Scientist: The binder covers a stretch of strands on Peptidase E from Flavobacterium, where hydrophobic side chains lie among charged ones.

The target sequence is: MKQMVKFIFLISMVFGLSGAGAHKFYVAVFQMDYVADKNVIQMTSRVFIDDLENAFKEEYKKKFYLGTSKELPEAKKYIEAYFLENIEVDINGKPTTIKYLGREVEEDVLVCYYTIPTPNTIELLEIKNTTLFGTYEEQENMMHININNNKKSLLLTFNNPKGLLKY

The starting minibinder, 78 residues long, is: LADFLRDLFGADDFYSQLKDKFREALDEYDLSDEEKEAFVERVFEEAEEALERQIENGDIQNDDDAFIFFSAYVDRQL

Co-folded model of the target and the binder:
């Protein structure tokens, strides 16, 4: 009982229960799903829009109005460049080219879509992800990787921005 | 642009198969047949609109990328 109450309490604090509203977590979630018959990994990124806006304000000294009707036309190229500069994926010891496919807004989250070409067989997957580390040292980048029904996760941080998975 | 999407995805075969897979994934939820169909139709309409935005923006320029985006969008709704 005591452990279950503690667990519920911790979940409540993490997700901001009952109309709390303000996000207090520096977390992004990345999903990677291998599509074997097309030799690609499909990836999505889920990043808080205001965190990304703050990162852009710090680097570029202007507001892009991300995810709003006033979003600047050039925001598209900054979003694409930002993620492609902060995410590196190596497969079987070889670098890959991550291809940006677009974005959609879901509430306060920007969801971006990508493909990553793969060889016929994935034996070694190395991921570096520094998204928002330049803005928030507390940032955590959660990677969820599903390859051939083998689900693995990596938690990447400022001090540990790389992960390695063997298949 | 429904005709465009049919041409892009190889007529009804891909689109219909993806819908059927999505319906099957919903079987594990406690939903009526009417609720499942309403959800399927809403999700697929939204996915079509989202794909059209990426094509209009110039981000998606070929059939394989459109297929990957559409499938990923739909799968995220589960």
């Amino acid at each position: 009982m005591k452990q279950m109450v503690k667990f519920i309490f911790l979940i409540s604090m993490v997700f901001g229960l009952s109309g709390a509203g303000a996000h207090k977590f520096y977390v992004a979630v990345f999903q990677m799903d291998y599509v074997a018959d097309k030799n690609v990994i499909q990836m999505t990124s889920r990043v808080f829009i205001d965190d990304l806006e703050n990162a852009f304000k710090e680097e570029y000294k202007k507001k892009f109005y991300l995810g709003t009707s006033k979003e600047l036309p050039e925001a598209k190229k900054y979003i694409e460049a930002y993620f492609l500069e902060n995410i590196e994926v190596d497969i079987n010891g070889k670098p890959t080219t991550i291809k940006y496919l677009g974005r959609e807004v879901e509430e306060d989250v920007l969801v971006c879509y990508y493909t990553i070409p793969t060889p016929n067989t994935i034996e070694l997957l190395e991921i570096k992800n520094t998204t928002l580390f330049g803005t928030y040292e507390e940032q955590e980048n959660m990677m969820h990787i599903n390859i051939n029904n083998n689900k693995k996760s990596l938690l990447l941080t400022f001090n540990n921005p790389k992960g390695l998975l063997k298949y | 642009l429904a005709d465009f999407l049919r041409d892009l995805f190889g007529a009804d075969d891909f689109y219909s198969q993806l819908k059927d897979k999505f319906r099957e994934a919903l079987d594990e939820y406690d939903l009526s047949d009417e609720e499942k169909e309403a959800f399927v139709e809403r999700v697929f309409e939204e996915a079509e609109e989202a794909l059209e935005r990426q094509i209009e923006n110039g981000d998606i320029q070929n059939d394989d990328d459109a297929f990957i985006f559409f499938s990923a969008y739909v799968d995220r709704q589960l």

How do they meet?

Colleague: Every structure and binding effect here is a computer prediction, with nothing measured. The binder's fourth helix lays Ile68, Phe69, Ala72 and Tyr73 across a patch around target Leu101 and Tyr113. Its third helix meets target Glu104, and the loop between the two helices reaches target Lys76.

Scientist: With the starting design as the current lead, what does p.Ala50Lys do?

Colleague: Binder Ala50, in the third helix, rests against target Glu104. The mutant is far less likely to bind, by the model. No reliable bound arrangement emerges. Lysine might seem a natural partner for glutamate, but there may be too little room for a long side chain.

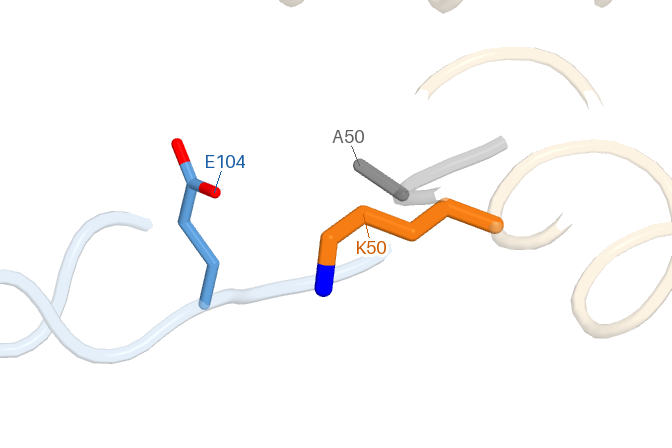
The p.Ala50Lys replacement beside target Glu104, with the old side chain in gray, the new one in orange and the target in blue. In every panel, a dashed line is a polar contact in that particular model; the text goes by what most predictions agree on, which may be fewer bonds.

Scientist: What about p.Phe67Thr/p.Tyr73Ile?

Colleague: Both are in the binder's fourth helix, where Phe67 lies against target Lys38, and Tyr73 against target Glu104 and Tyr113. The pair is predicted to diminish binding. Threonine only grazes Lys38, and isoleucine keeps just the Tyr113 contact. Removing two rings probably thins the packing, though their shares cannot be separated.

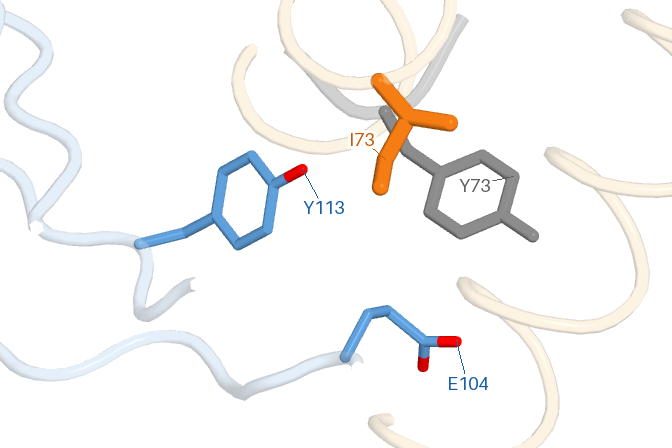
The p.Tyr73Ile replacement with target Glu104 and Tyr113.

Scientist: And p.Asp59Lys?

Colleague: Binder Asp59, in the connecting loop, forms a salt bridge with target Lys76 and touches target Tyr100 and Gly102. This replacement is predicted to diminish binding sharply. The binder cannot be placed with confidence, plausibly because an attraction to Lys76 becomes a repulsion.

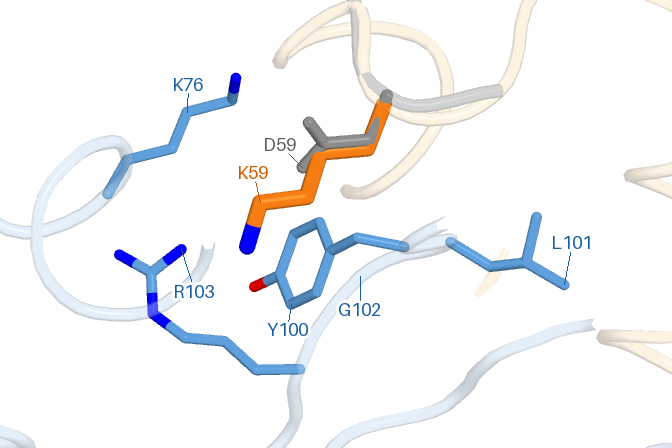
The p.Asp59Lys mutant laid onto the current lead's pose, near target Lys76, Tyr100 and Gly102.

Scientist: How does p.Ala50Arg/p.Phe69Leu fare?

Colleague: Binder Ala50 touches target Glu104, while Phe69, in the fourth helix, covers target Leu101 and Tyr113. By the model, this mutant is much less likely to bind, and it has no dependable pose. Arginine may crowd position 50 as lysine seems to, but losing the phenylalanine ring could also matter.

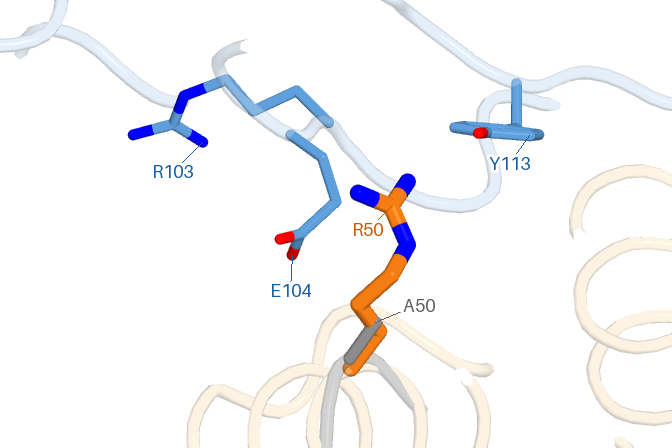
The p.Ala50Arg replacement overlaid on the current lead's pose, with target Arg103, Glu104 and Tyr113.

Scientist: What happens with p.Arg53Ile/p.Asp59Glu?

Colleague: Binder Arg53, in the third helix, makes a salt bridge to target Glu104, as Asp59 does to target Lys76. Together the replacements are predicted to diminish binding greatly, leaving the binder's placement uncertain. Isoleucine cannot keep the first bridge, and the longer glutamate may fit the second poorly. Either could be responsible.

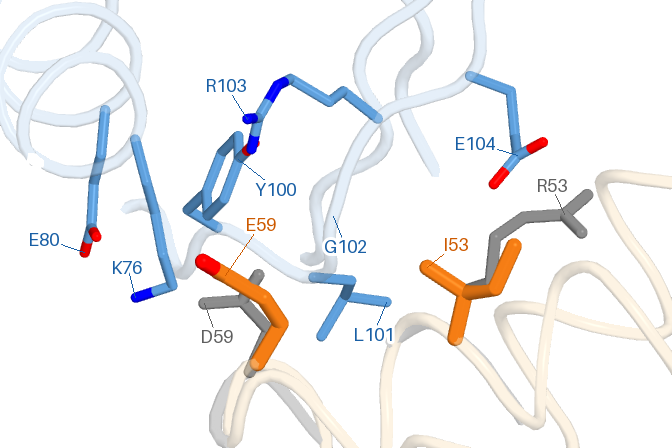
The p.Arg53Ile/p.Asp59Glu mutant laid onto the current lead's pose, with target residues including Lys76, Glu80 and Glu104.

Scientist: And p.Ile60Val/p.Ala72Gly?

Colleague: Binder Ile60, in the loop, touches target Leu101, and Ala72, in the fourth helix, sits against target Gln42 and Tyr113. The model makes this mutant far less likely to bind and offers no convincing complex. Each replacement removes a little packing surface, and glycine may also loosen the helix, but the pair does not show which matters more.

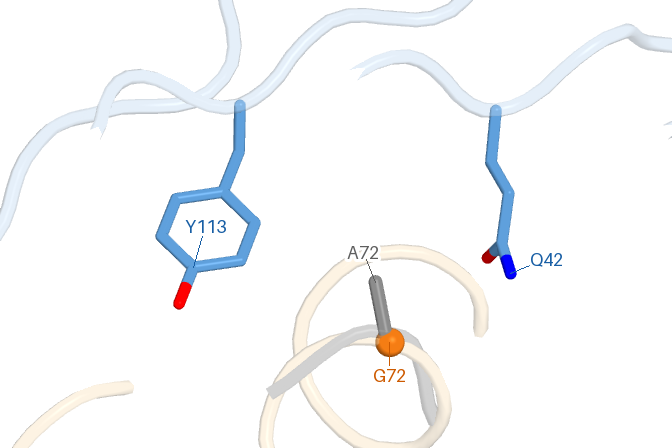
The p.Ala72Gly replacement overlaid on the current lead's pose, beside target Gln42 and Tyr113.

Scientist: What does p.Tyr73Leu do?

Colleague: Binder Tyr73 lies against target Glu104 and Tyr113. Leucine there is predicted to diminish binding. It still touches both, but binder Ala50 loses its Glu104 contact, and binder Gln54 trades hydrogen bonds with Glu104 and the target's Arg103 backbone for one with the Leu101 backbone. The ring may help seat the binder, which would also fit the isoleucine result.

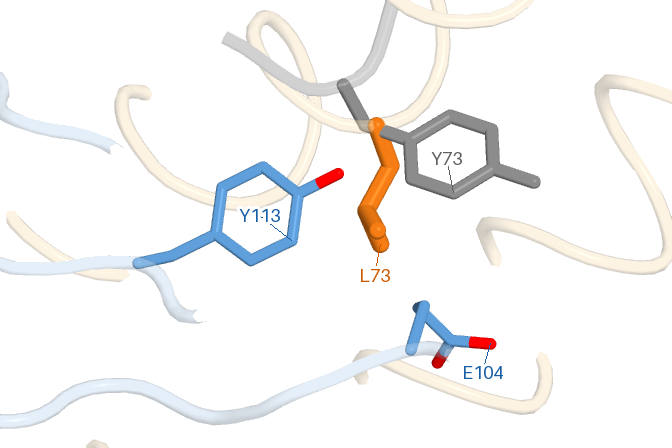
The p.Tyr73Leu replacement with target Glu104 and Tyr113.

Scientist: How about p.Ile60Glu?

Colleague: Binder Ile60 leans on target Leu101. Predicted binding is essentially unchanged, so the starting design remains the current lead. Glutamate hardly reaches Leu101, suggesting that this hydrophobic contact is dispensable. That casts suspicion on the glycine in the earlier pair, without proving it responsible.

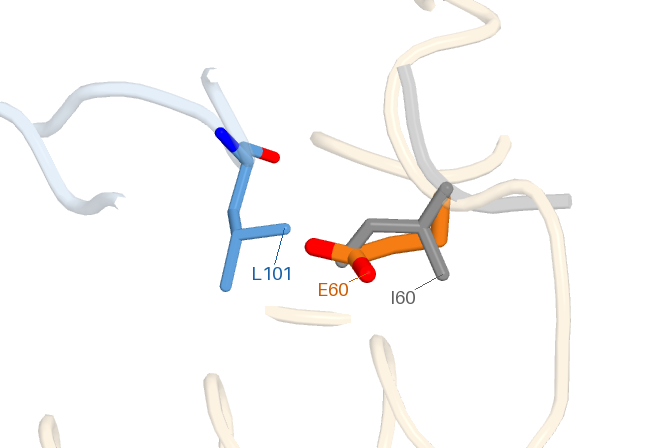
The p.Ile60Glu replacement beside target Leu101.

Scientist: What comes of p.Asn57Asp/p.Arg76Ser?

Colleague: Binder Asn57, in the third helix, just brushes target Lys76. Binder Arg76, in the fourth, touches target Thr44, Val111 and Tyr113, hydrogen bonds to that tyrosine and forms a salt bridge with target Glu106, while lying near target Arg46. The pair is predicted to boost binding and becomes the current lead.

Asp57 now rests against Lys76, Ser76 makes only glancing contacts, and binder Gln77 gains a hydrogen bond to Glu106. An acid near the lysine may help, as may relief of repulsion from Arg46, but this mutant cannot distinguish them.

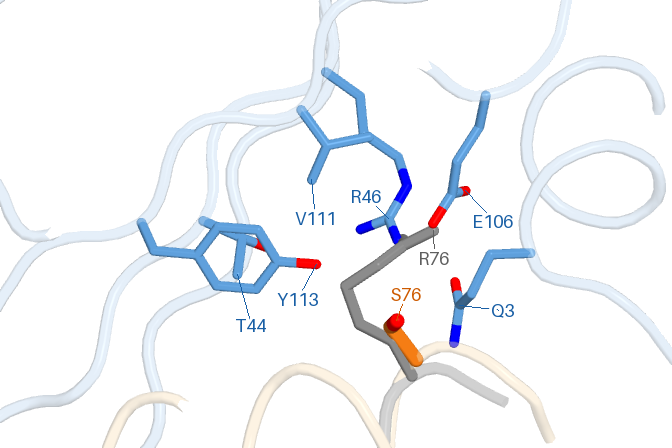
The p.Arg76Ser replacement among target residues including Arg46, Glu106 and Tyr113.

Scientist: On that background, what does p.Arg42Gln do?

Colleague: Binder Arg42, in the third helix, has no lasting contact with the target. The mutant is more likely to bind, by the model, and takes over as the current lead. Glutamine makes no lasting contact either. Binder Tyr29 picks up a contact with target Lys2, but the contacts do not clearly explain the gain.

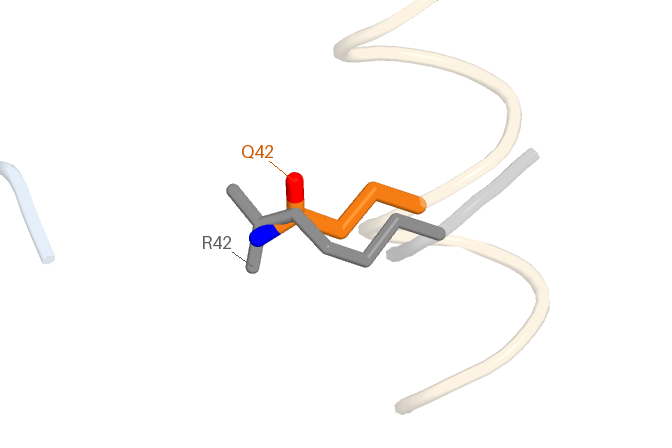
The p.Arg42Gln replacement, with no target residue close enough to draw.

Scientist: And p.Ala72His?

Colleague: Binder Ala72 is tucked against target Gln42 and Tyr113. Histidine is predicted to diminish binding severely, and no trustworthy pose results. The ring probably does not fit. Taken with the glycine mutant, this suggests a need for a small side chain that supports the helix.

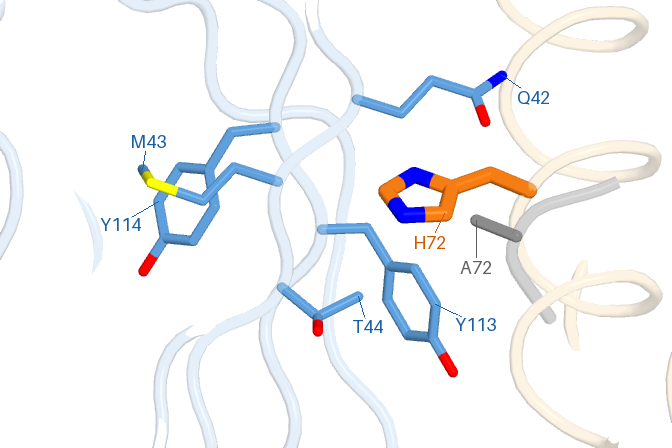
The p.Ala72His replacement with target residues including Gln42, Thr44 and Tyr113.

Scientist: What about p.Asp75Leu?

Colleague: Binder Asp75, in the fourth helix, only skims target Gln3. By the model, the mutant is far less likely to bind. Leucine finds no steady partner, while binder Tyr29 loses target Lys2 and binder Asp59 loses target Gly102. Those small shifts leave so large an effect unexplained.

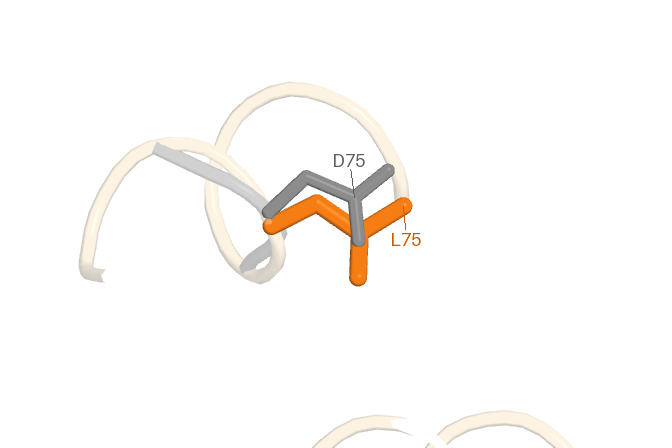
The p.Asp75Leu replacement, with no target residue near enough to show.

Scientist: How does p.Tyr29Trp compare?

Colleague: Binder Tyr29, in a loop, touches target Lys2. The mutant is about as likely to bind as the current lead, by the model, and is not carried forward. Tryptophan holds no steady contact, so touching Lys2 probably contributes little.

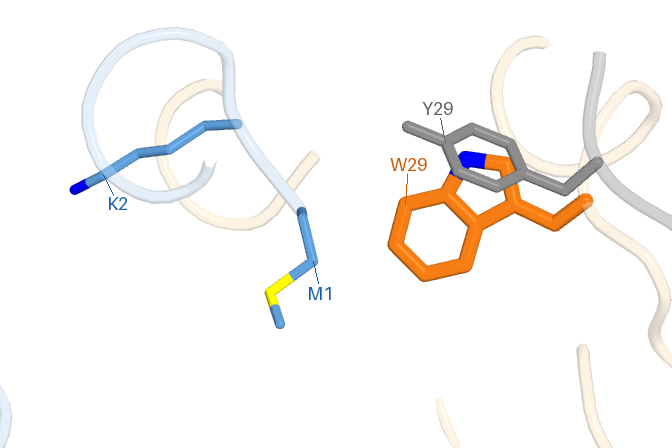
The p.Tyr29Trp replacement with target Met1 and Lys2.

Scientist: What happens with p.Phe67Asp?

Colleague: Binder Phe67 lies against target Lys38. This replacement is predicted to boost binding and joins the current lead. Aspartate keeps the contact and adds a salt bridge, while binder Asp64 gives up its own bridge to that lysine. Binder Phe14 also reaches Lys38, and binder Ser71 hydrogen bonds to target Gln42, although Tyr73 loses target Glu104. Charge pairing seems to suit this spot better than a ring, and the neutral threonine seen earlier cannot supply it.

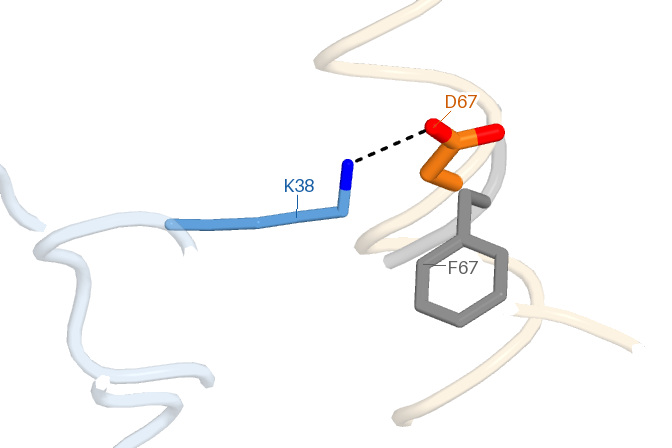
The p.Phe67Asp replacement beside target Lys38.

Scientist: And p.Ser76Arg?

Colleague: In the current lead, binder Ser76 has a backbone hydrogen bond with target Arg46. Restoring arginine is predicted to diminish binding, so serine stays. Arginine regains its salt bridge to target Glu106 and its contacts with target Val111 and Tyr113, but again brings positive charge near Arg46. Target Lys38 also switches back from binder Asp67 to Asp64. Those costs apparently outweigh the added contacts, which supports serine in its own right, at least on this background.

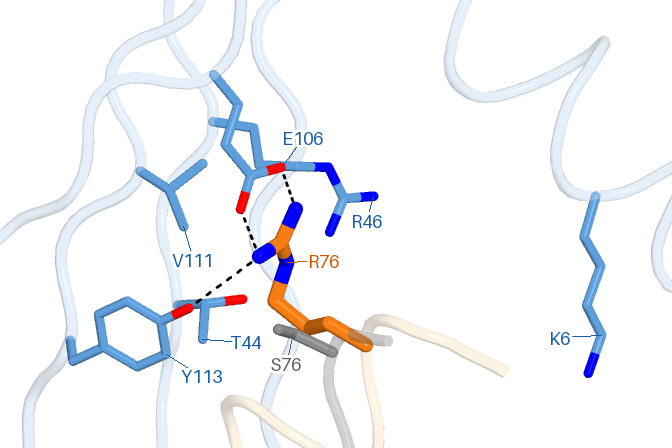
The p.Ser76Arg replacement among target residues including Arg46, Glu106, Val111 and Tyr113.

Scientist: Which design is best overall?

Colleague: The one carrying p.Arg42Gln/p.Asn57Asp/p.Phe67Asp/p.Arg76Ser. By the model, it is far more likely to bind than the starting design, and its interface is predicted with confidence.

Its sequence is: LADFLRDLFGADDFYSQLKDKFREALDEYDLSDEEKEAFVEQVFEEAEEALERQIEDGDIQNDDDADIFFSAYVDSQL

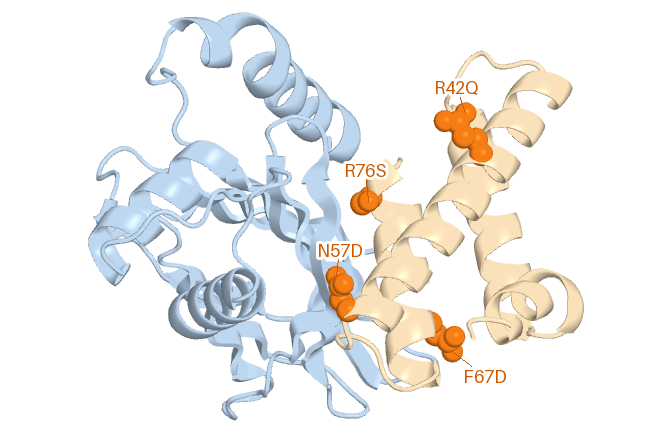
The whole final complex, with the target in pale blue, the binder in pale orange and the side chains that differ from the start as orange spheres.

Scientist: So what does this target want from a binder?

Colleague: The predictions favor a hydrophobic center ringed by matching charges. Binder Ile68, Phe69 and Tyr73 cover the patch around target Leu101 and Tyr113, with tyrosine preferred to an aliphatic side chain at 73. The case for Ile68 and Phe69 rests mainly on contacts, since neither is replaced alone. Binder positions 50 and 72 favor alanine.

Around that center, the favored design pairs binder Arg53 and Gln54 with target Glu104, and binder Asp59, Asp65 and Asp67 with target Lys76, Lys99 and Lys38, respectively. It has a small, neutral serine at binder position 76, and keeps binder Gln42 and Asp75 for reasons the contacts leave unclear. The predictions argue against bulk at binder positions 50 and 72, leucine at 75, and positive charge facing target Lys76 or Arg46, even when, as beside Arg46, it brings more contacts.